User: The target is a cation diffusion facilitator family transporter from Rhodospirillales, possibly a single domain.

Target sequence: MRSLGVLMDRELPDSERKRVREVVLSHPEARGLHDLRTRSTGTGEHIEFHLELDPDLTLARAHDITDDIEQHLRAAFPTAEFTIHQEPAGLEDERLDHRLRR

Starting nanobody, numbered sequentially: QVQLVESGGGLVQAGGSLRLSCAASGYTDSIVAMGWFRQAPGKEREGVAAMWLLYDYTLYADSVKGRFTISRDKGKNTVYLQMDSLKPEDTATYYCAAEVIDDSDGKSVQWGQGTQVTVSS

Predicted structure:
Amino acid sequence: MRSLGVLMDRELPDSERKRVREVVLSHPEARGLHDLRTRSTGTGEHIEFHLELDPDLTLARAHDITDDIEQHLRAAFPTAEFTIHQEPAGLEDERLDHRLRR
Amino acid sequence: QVQLVESGGGLVQAGGSLRLSCAASGYTDSIVAMGWFRQAPGKEREGVAAMWLLYDYTLYADSVKGRFTISRDKGKNTVYLQMDSLKPEDTATYYCAAEVIDDSDGKSVQWGQGTQVTVSS
Repeated sequence: MRSLGVLMDRELPDSERKRVREVVLSHPEARGLHDLRTRSTGTGEHIEFHLELDPDLTLARAHDITDDIEQHLRAAFPTAEFTIHQEPAGLEDERLDHRLRR
Repeated sequence: QVQLVESGGGLVQAGGSLRLSCAASGYTDSIVAMGWFRQAPGKEREGVAAMWLLYDYTLYADSVKGRFTISRDKGKNTVYLQMDSLKPEDTATYYCAAEVIDDSDGKSVQWGQGTQVTVSS
């Protein structure tokens, strides 16, 4: 008997969710990530999150950063669709790239 | 928790070379970048070089470009700083740093103990 579980979307396994976080947060200019939502679909995955970026970025630069991240995500999850919400981050002096540029 | 151990510091004459190593151990899956900072007496700690491991980006301080090279062992959590054409102003304690993903999906920096580099004139 096929259960209701087959008919309902499921979150990806914890290991795959961890991999999403690793790809996103490995980008030098990604400040953080929140509200990661994942689901398995009939043909692949849907991956949605809020990407925290420097509030002083130009729109063009924020777009380039997000495209770079999405390209790496597509390599890791070739059948997935991505919805990425850009959001301003608070200032953090703990990041390696931030410390080097100052 | 990540532990960083630097090695390779020492005394060298101006114009000489040194190679620093930093080995990471512990919960190394959380490391997204590794790099080098330095601090001379009476000065603020300053960045020297860093590399981002997945995206393969590197960044150098302007004062060391063309003289210092950061590199890594593929498959290991060890990074190197090749320092060529050393100058007396490069004298400092050199610290390895690792940028790690924290439990709140932000990033923070873990520090090594430091290794002394002294460049005599």

Model: Every structure and binding outcome here is predicted, and none is measured.

User: Evaluate the effect of p.Glu99Val + p.Asp105Val + p.Val109Glu on the binder's affinity.

Model: Predicted affinity drops sharply. In CDR3, Val99 loses a hydrogen bond to target Leu96's backbone, and Val105 gives up a salt bridge to target Arg21 and a backbone bond to Leu33. Glu109's new pairing with target Arg99 apparently cannot compensate.

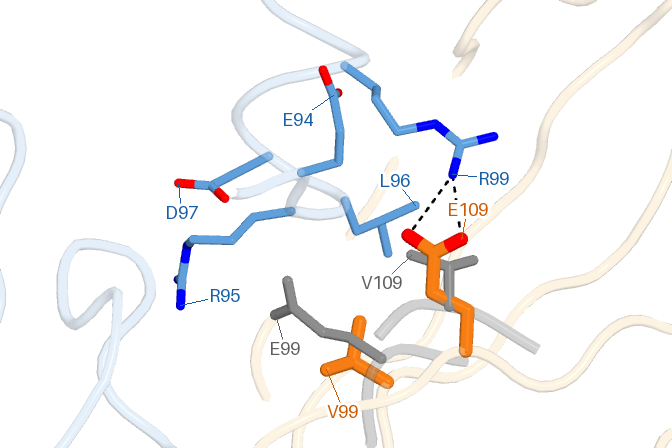
Substitutions p.Val109Glu and p.Glu99Val near target Arg95, Leu96 and Arg99, with old side chains gray, new ones orange and target residues blue. In every panel, a dashed line is a polar contact in that particular model; the text goes by what most predictions agree on, which may be fewer bonds.

User: Is p.Val32Pro + p.Ala50Val + p.Ser108Trp beneficial, detrimental or neutral?

Model: Detrimental, by prediction. Pro32 still meets target Ser26, and Val50 target Leu96 and Leu100. The cost may lie elsewhere, as binder Asp105 lets go of target Leu33.

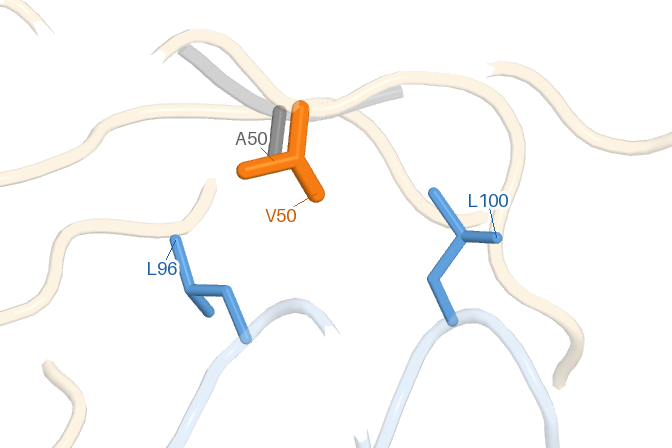
Substitution p.Ala50Val beside target Leu96 and Leu100.

User: What consequence does p.Met34Trp + p.Glu99Trp + p.Asp105Glu have for binding?

Model: Modelled binding becomes much weaker. Neither tryptophan settles against the target. Glu105 keeps the charge but loses the bonds to target Arg21 and Leu33, suggesting that side-chain length matters.

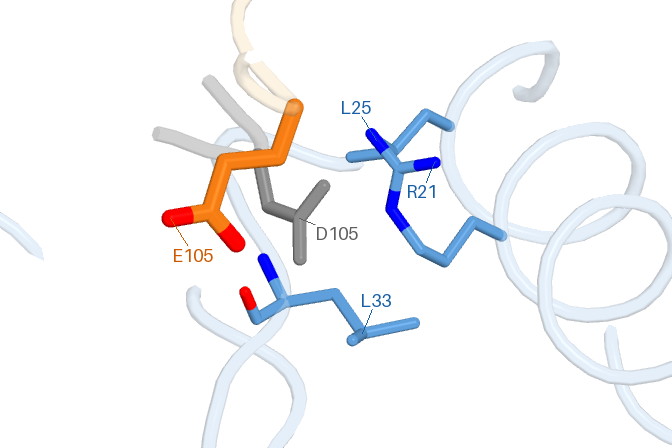
Substitution p.Asp105Glu near target Arg21 and Leu33.

User: Does p.Leu54Lys + p.Asp105Gly + p.Ser108Thr favour or disfavour binding?

Model: It strongly disfavours predicted binding. In CDR2, Lys54 loses leucine's hydrophobic contact with target Val23, while Gly105 has no side chain to pair with target Arg21.

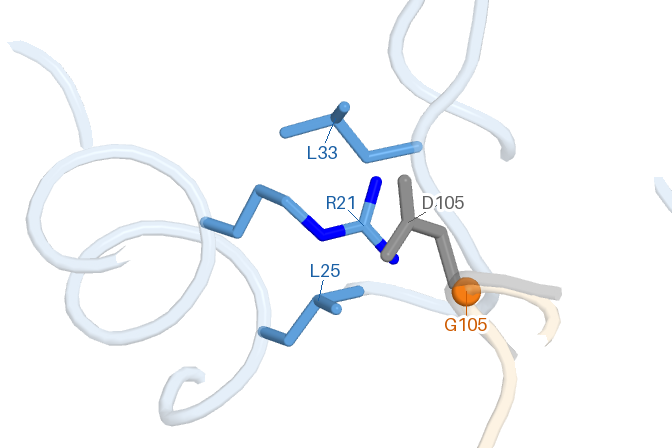
Substitution p.Asp105Gly near target Arg21 and Leu33.

User: How does p.Asp29Arg + p.Tyr55Phe + p.Ser104Gly affect affinity?

Model: Computed affinity falls steeply. Phe55 keeps the ring contacts but lacks the hydroxyl that bonded to target Val23's backbone. In CDR1, Arg29 pairs with target Glu22 where aspartate paired with Lys18. Either change could contribute.

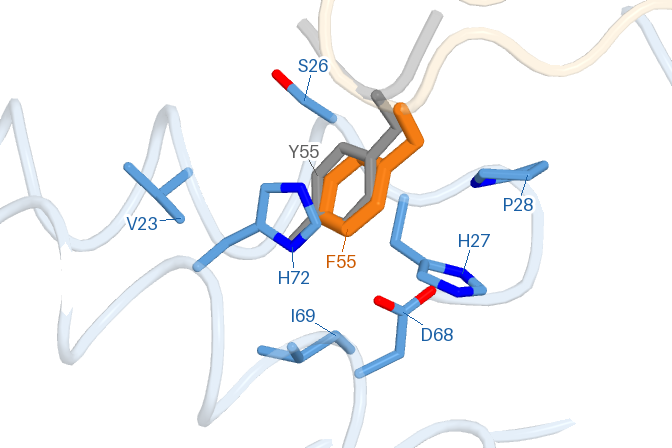
Substitution p.Tyr55Phe among target Val23, His27, Asp68 and His72.

User: Choose a label for p.Gly35Ser + p.Tyr55Leu + p.Ile101Pro + p.Ser108Thr.

Model: Strongly detrimental, as predicted, with no reliable placement of the binder. Removing Tyr55's ring, or Ile101's side chain from against target Glu22 and Leu25, may be responsible.

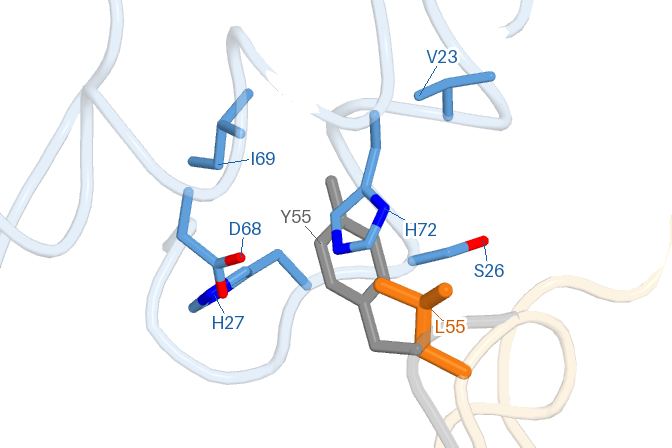
Substitution p.Tyr55Leu near target Val23, Ser26 and His72.

User: What happens to binding with p.Ala33Arg + p.Tyr57Phe + p.Ala97Gln?

Model: It is expected to weaken. Phe57 cannot make tyrosine's hydrogen bond to target Asp68. The binder also shifts, and its Phe37 and Ala50 leave target Leu96, perhaps because larger residues replace the nearby alanines.

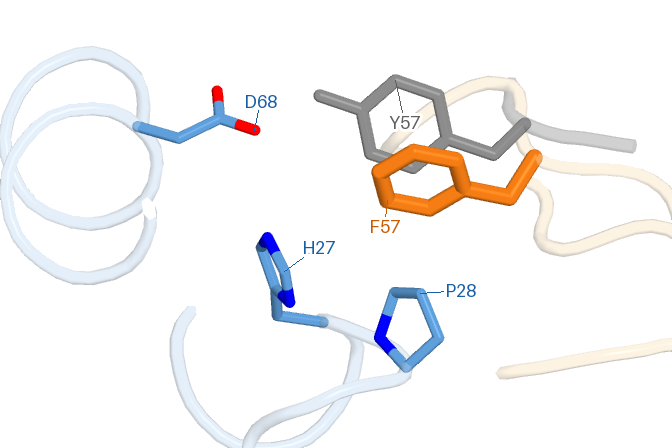
Substitution p.Tyr57Phe beside target His27, Pro28 and Asp68.

User: Comment on whether p.Trp52Phe + p.Tyr57Asp + p.Gly106Arg favours binding.

Model: It disfavours modelled binding. Phe52 retains contact with target Pro28 and Asp97, and Arg106 gains salt bridges to target Glu52 and Asp93. However, Asp57 only grazes target Pro28 and loses the bond to Asp68, whose charge may repel it.

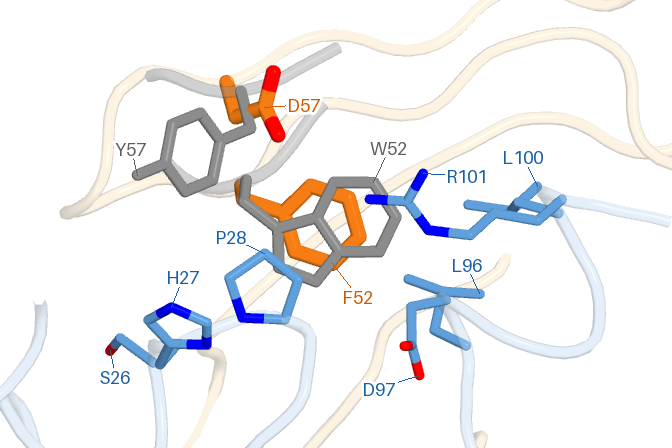
Substitutions p.Trp52Phe and p.Tyr57Asp around target Pro28 and Asp97.

User: Evaluate p.Ala50Gly + p.Tyr55Asp + p.Asp105Arg + p.Ser108Tyr.

Model: Predicted affinity decreases greatly, and the complex is too uncertain to read. In the old arrangement, Asp55 would face target Asp68 and Arg105 target Arg21, so like charges plausibly repel.

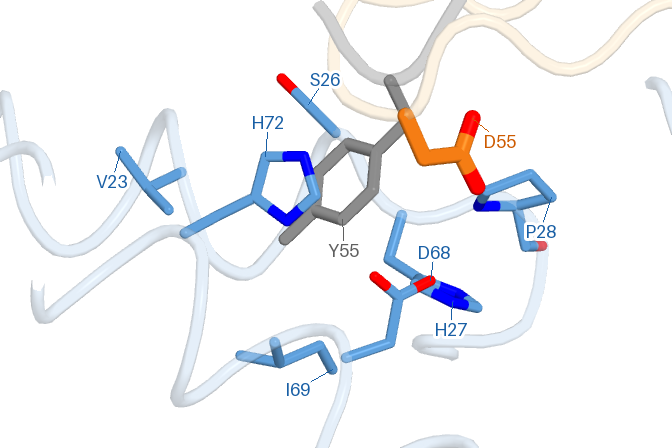
Substitution p.Tyr55Asp, overlaid on the earlier design's pose, near target Val23 and Asp68.

User: Which label fits p.Asp103Pro + p.Gly106Arg + p.Val109Ile?

Model: Beneficial, by prediction, and this mutant becomes the current lead. Arg106 bridges to target Glu52, and the larger Ile109 adds target Leu96 to valine's contacts with Glu94 and Arg95. Pro103 makes no lasting contact. Arg106 also appeared in a weaker mutant, so it guarantees nothing alone.

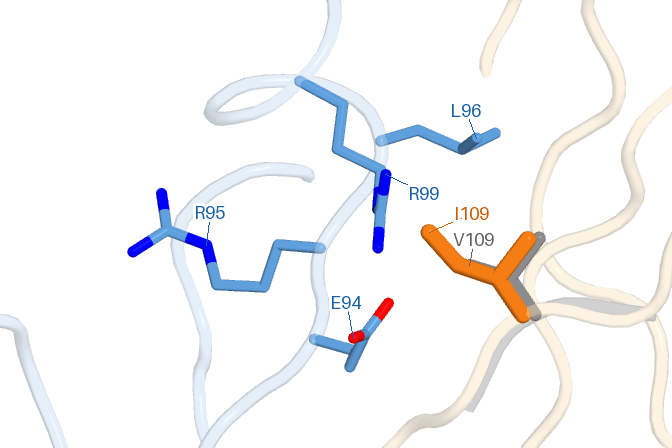
Substitution p.Val109Ile against target Glu94, Arg95 and Leu96.

User: What does p.Val32Leu + p.Gly35Asp + p.Tyr55Gly + p.Arg106Met do to binding?

Model: Computed binding becomes far weaker than the current lead's, with no dependable docking. Gly55 removes the aromatic ring, and neutral Met106 cannot form the salt bridge to target Glu52.

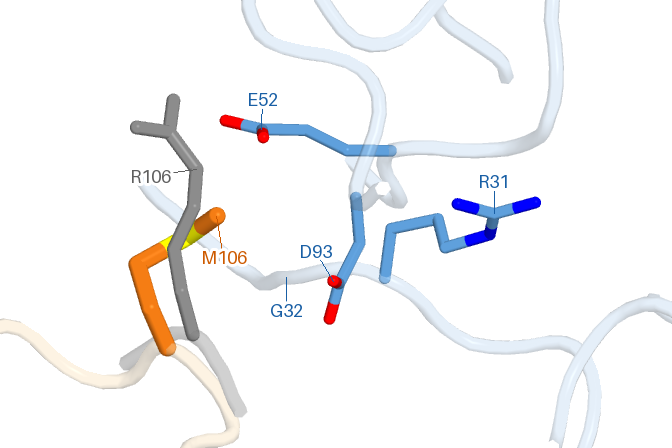
Substitution p.Arg106Met near target Arg31 and Glu52.

User: Is binding favoured by p.Ala33Ser + p.Tyr55Arg + p.Tyr57Phe + p.Asp105Gly?

Model: It is heavily disfavoured in the prediction. Arg55 pairs with target Asp68 and bonds to the backbone of Ser26 instead of Val23. Meanwhile Phe57 loses its bond to target Asp68, and Gly105 its bridge to target Arg21.

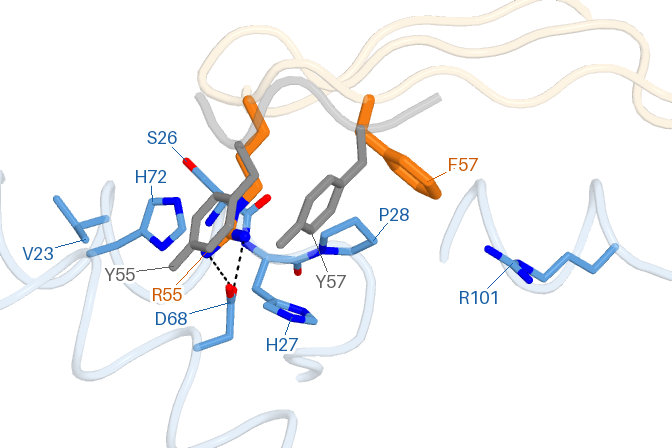
Substitutions p.Tyr55Arg and p.Tyr57Phe near target Ser26, Pro28 and Asp68.

User: Assess affinity after p.Gly35Ala + p.Tyr55Phe + p.Asp105Gln.

Model: Modelled affinity decreases sharply. Ala35 gains contact with target Leu96, but Phe55 again misses target Val23. Uncharged Gln105 offers target Arg21 a hydrogen bond in place of a salt bridge, and binder Arg106 loses target Glu52.

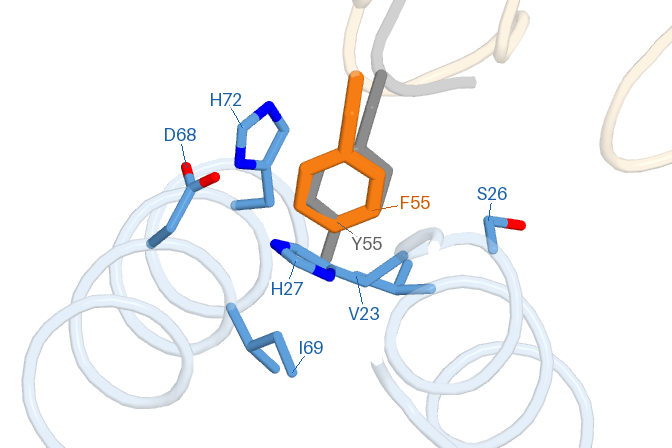
Substitution p.Tyr55Phe among target Val23, Ile69 and His72.

User: How would you label p.Val32Tyr + p.Glu99Leu + p.Arg106His?

Model: Highly detrimental, as computed. Tyr32 still rests on target Ser26, but Leu99 loses glutamate's hold on target Leu96, and His106 no longer pairs with target Glu52. Binder Tyr57 also releases target Asp68.

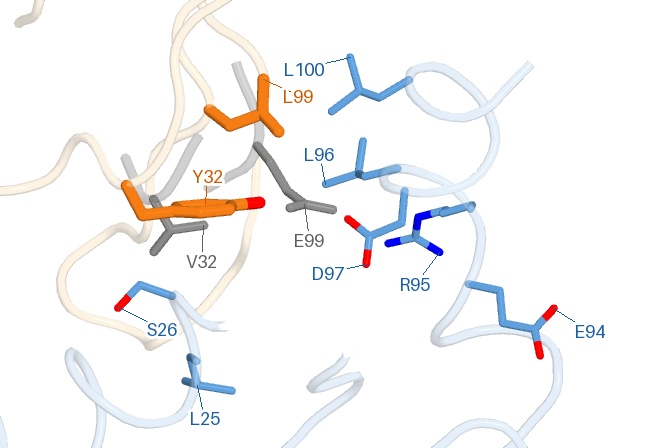
Substitutions p.Glu99Leu and p.Val32Tyr near target Leu96 and Ser26.

User: What follows for binding from p.Asp29Leu + p.Val32Ser + p.Tyr55Gln + p.Tyr57Phe?

Model: Predicted binding becomes much weaker, and no trustworthy pose emerges. The likely costs are Tyr55's ring and the tyrosine hydroxyls that bonded to target Val23 and Asp68.

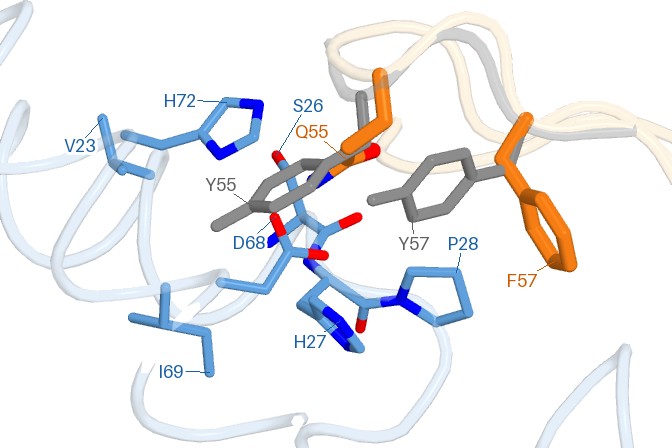
Substitutions p.Tyr55Gln and p.Tyr57Phe, overlaid on the earlier design's pose, near target Val23, Pro28 and Asp68.

User: Does p.Ala33Gly + p.Asp56Glu + p.Thr58Ile favour or disfavour binding?

Model: It favours predicted binding, and this mutant is now the current lead. The contacts do not explain why: position 33 only brushes target Leu96 before and after, while 56 and 58 make no stable contact.

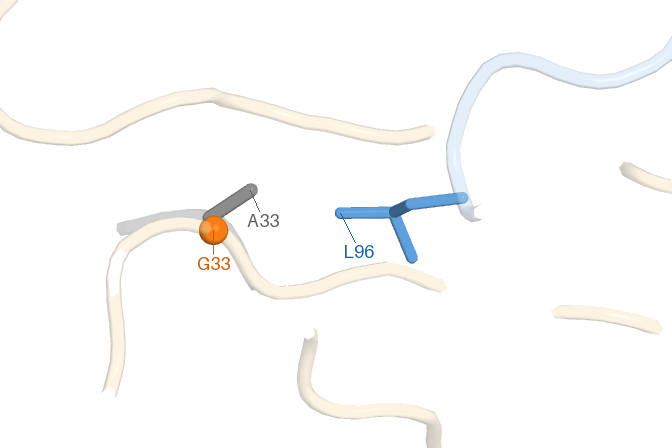
Substitution p.Ala33Gly near target Leu96.

User: Evaluate the effect of p.Ala50Val + p.Leu54Phe + p.Asp105Ser.

Model: Expected affinity decreases. Val50 adds contact with target Leu100, and Phe54 with target His72. Ser105 keeps the backbone bond to target Leu33 but loses the Arg21 salt bridge, which may outweigh those gains.

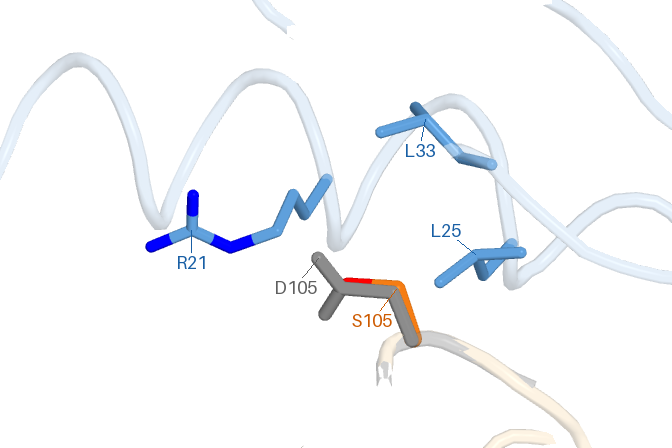
Substitution p.Asp105Ser near target Arg21 and Leu33.

User: Is p.Met51Ser + p.Tyr55Lys + p.Glu99Lys + p.Asp105Thr beneficial, detrimental or neutral?

Model: Strongly detrimental in the prediction, which cannot place the binder with confidence. The mutant replaces the side chains that engaged target Val23, Leu96 and Arg21 all at once, so blame cannot be divided.

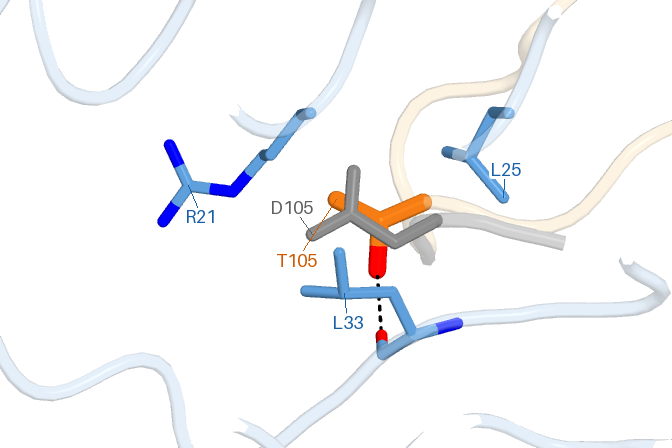
Substitution p.Asp105Thr near target Arg21 and Leu33.

User: What consequence does p.Ser30Thr + p.Leu53Phe + p.Tyr57Lys + p.Asp102Ile have?

Model: Modelled binding becomes stronger, making this the current lead. Lys57 stays against target Pro28 and replaces the hydrogen bond to Asp68 with a salt bridge, which phenylalanine and aspartate cannot form. The other substitutions make no steady contact, though they could contribute indirectly.

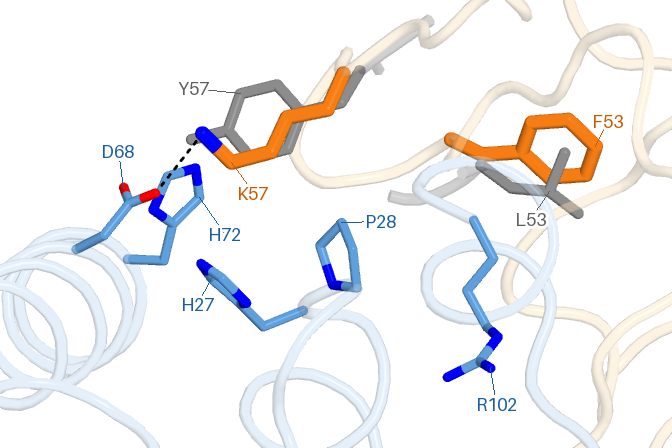
Substitutions p.Tyr57Lys and p.Leu53Phe, with target Pro28, Asp68 and His72.

User: Which design is best overall?

Model: That last mutant, which combines the three retained sets of substitutions. It has a confidently modelled interface and is predicted to bind far better than the starting nanobody.

Final sequence: QVQLVESGGGLVQAGGSLRLSCAASGYTDTIVGMGWFRQAPGKEREGVAAMWFLYEKILYADSVKGRFTISRDKGKNTVYLQMDSLKPEDTATYYCAAEVIIPSDRKSIQWGQGTQVTVSS

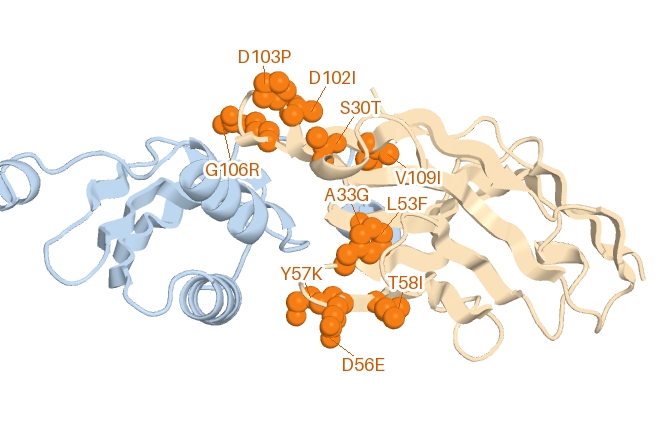
The final complex, with the target pale blue, the binder pale orange and side chains that differ from the start as orange spheres.

User: What does this target want from a binder?

Model: The predictions favour keeping Tyr55, with its ring against target Ser26, His27, Asp68, Ile69 and His72 and its hydroxyl at Val23's backbone. They also favour the short, acidic Asp105 for target Arg21, and Glu99 for target Leu96's backbone. Every mutant altering these positions fares worse, though always alongside other substitutions.

Positive side chains at binder positions 57 and 106 appear to suit target Asp68 and Glu52, while binder Lys107, never varied, bonds to the backbone of target Leu25, His27 and Ala30. Hydrophobic contact comes from binder Phe37, Ala50, Trp52 and Ile109 around target Leu96, Leu54 at target Val23, and Ile101 at target Leu25.

The predictions argue against placing like charges opposite target Arg21 or Asp68, removing the partner for Asp68 at binder position 57, and trading established polar bonds for extra hydrophobic contact.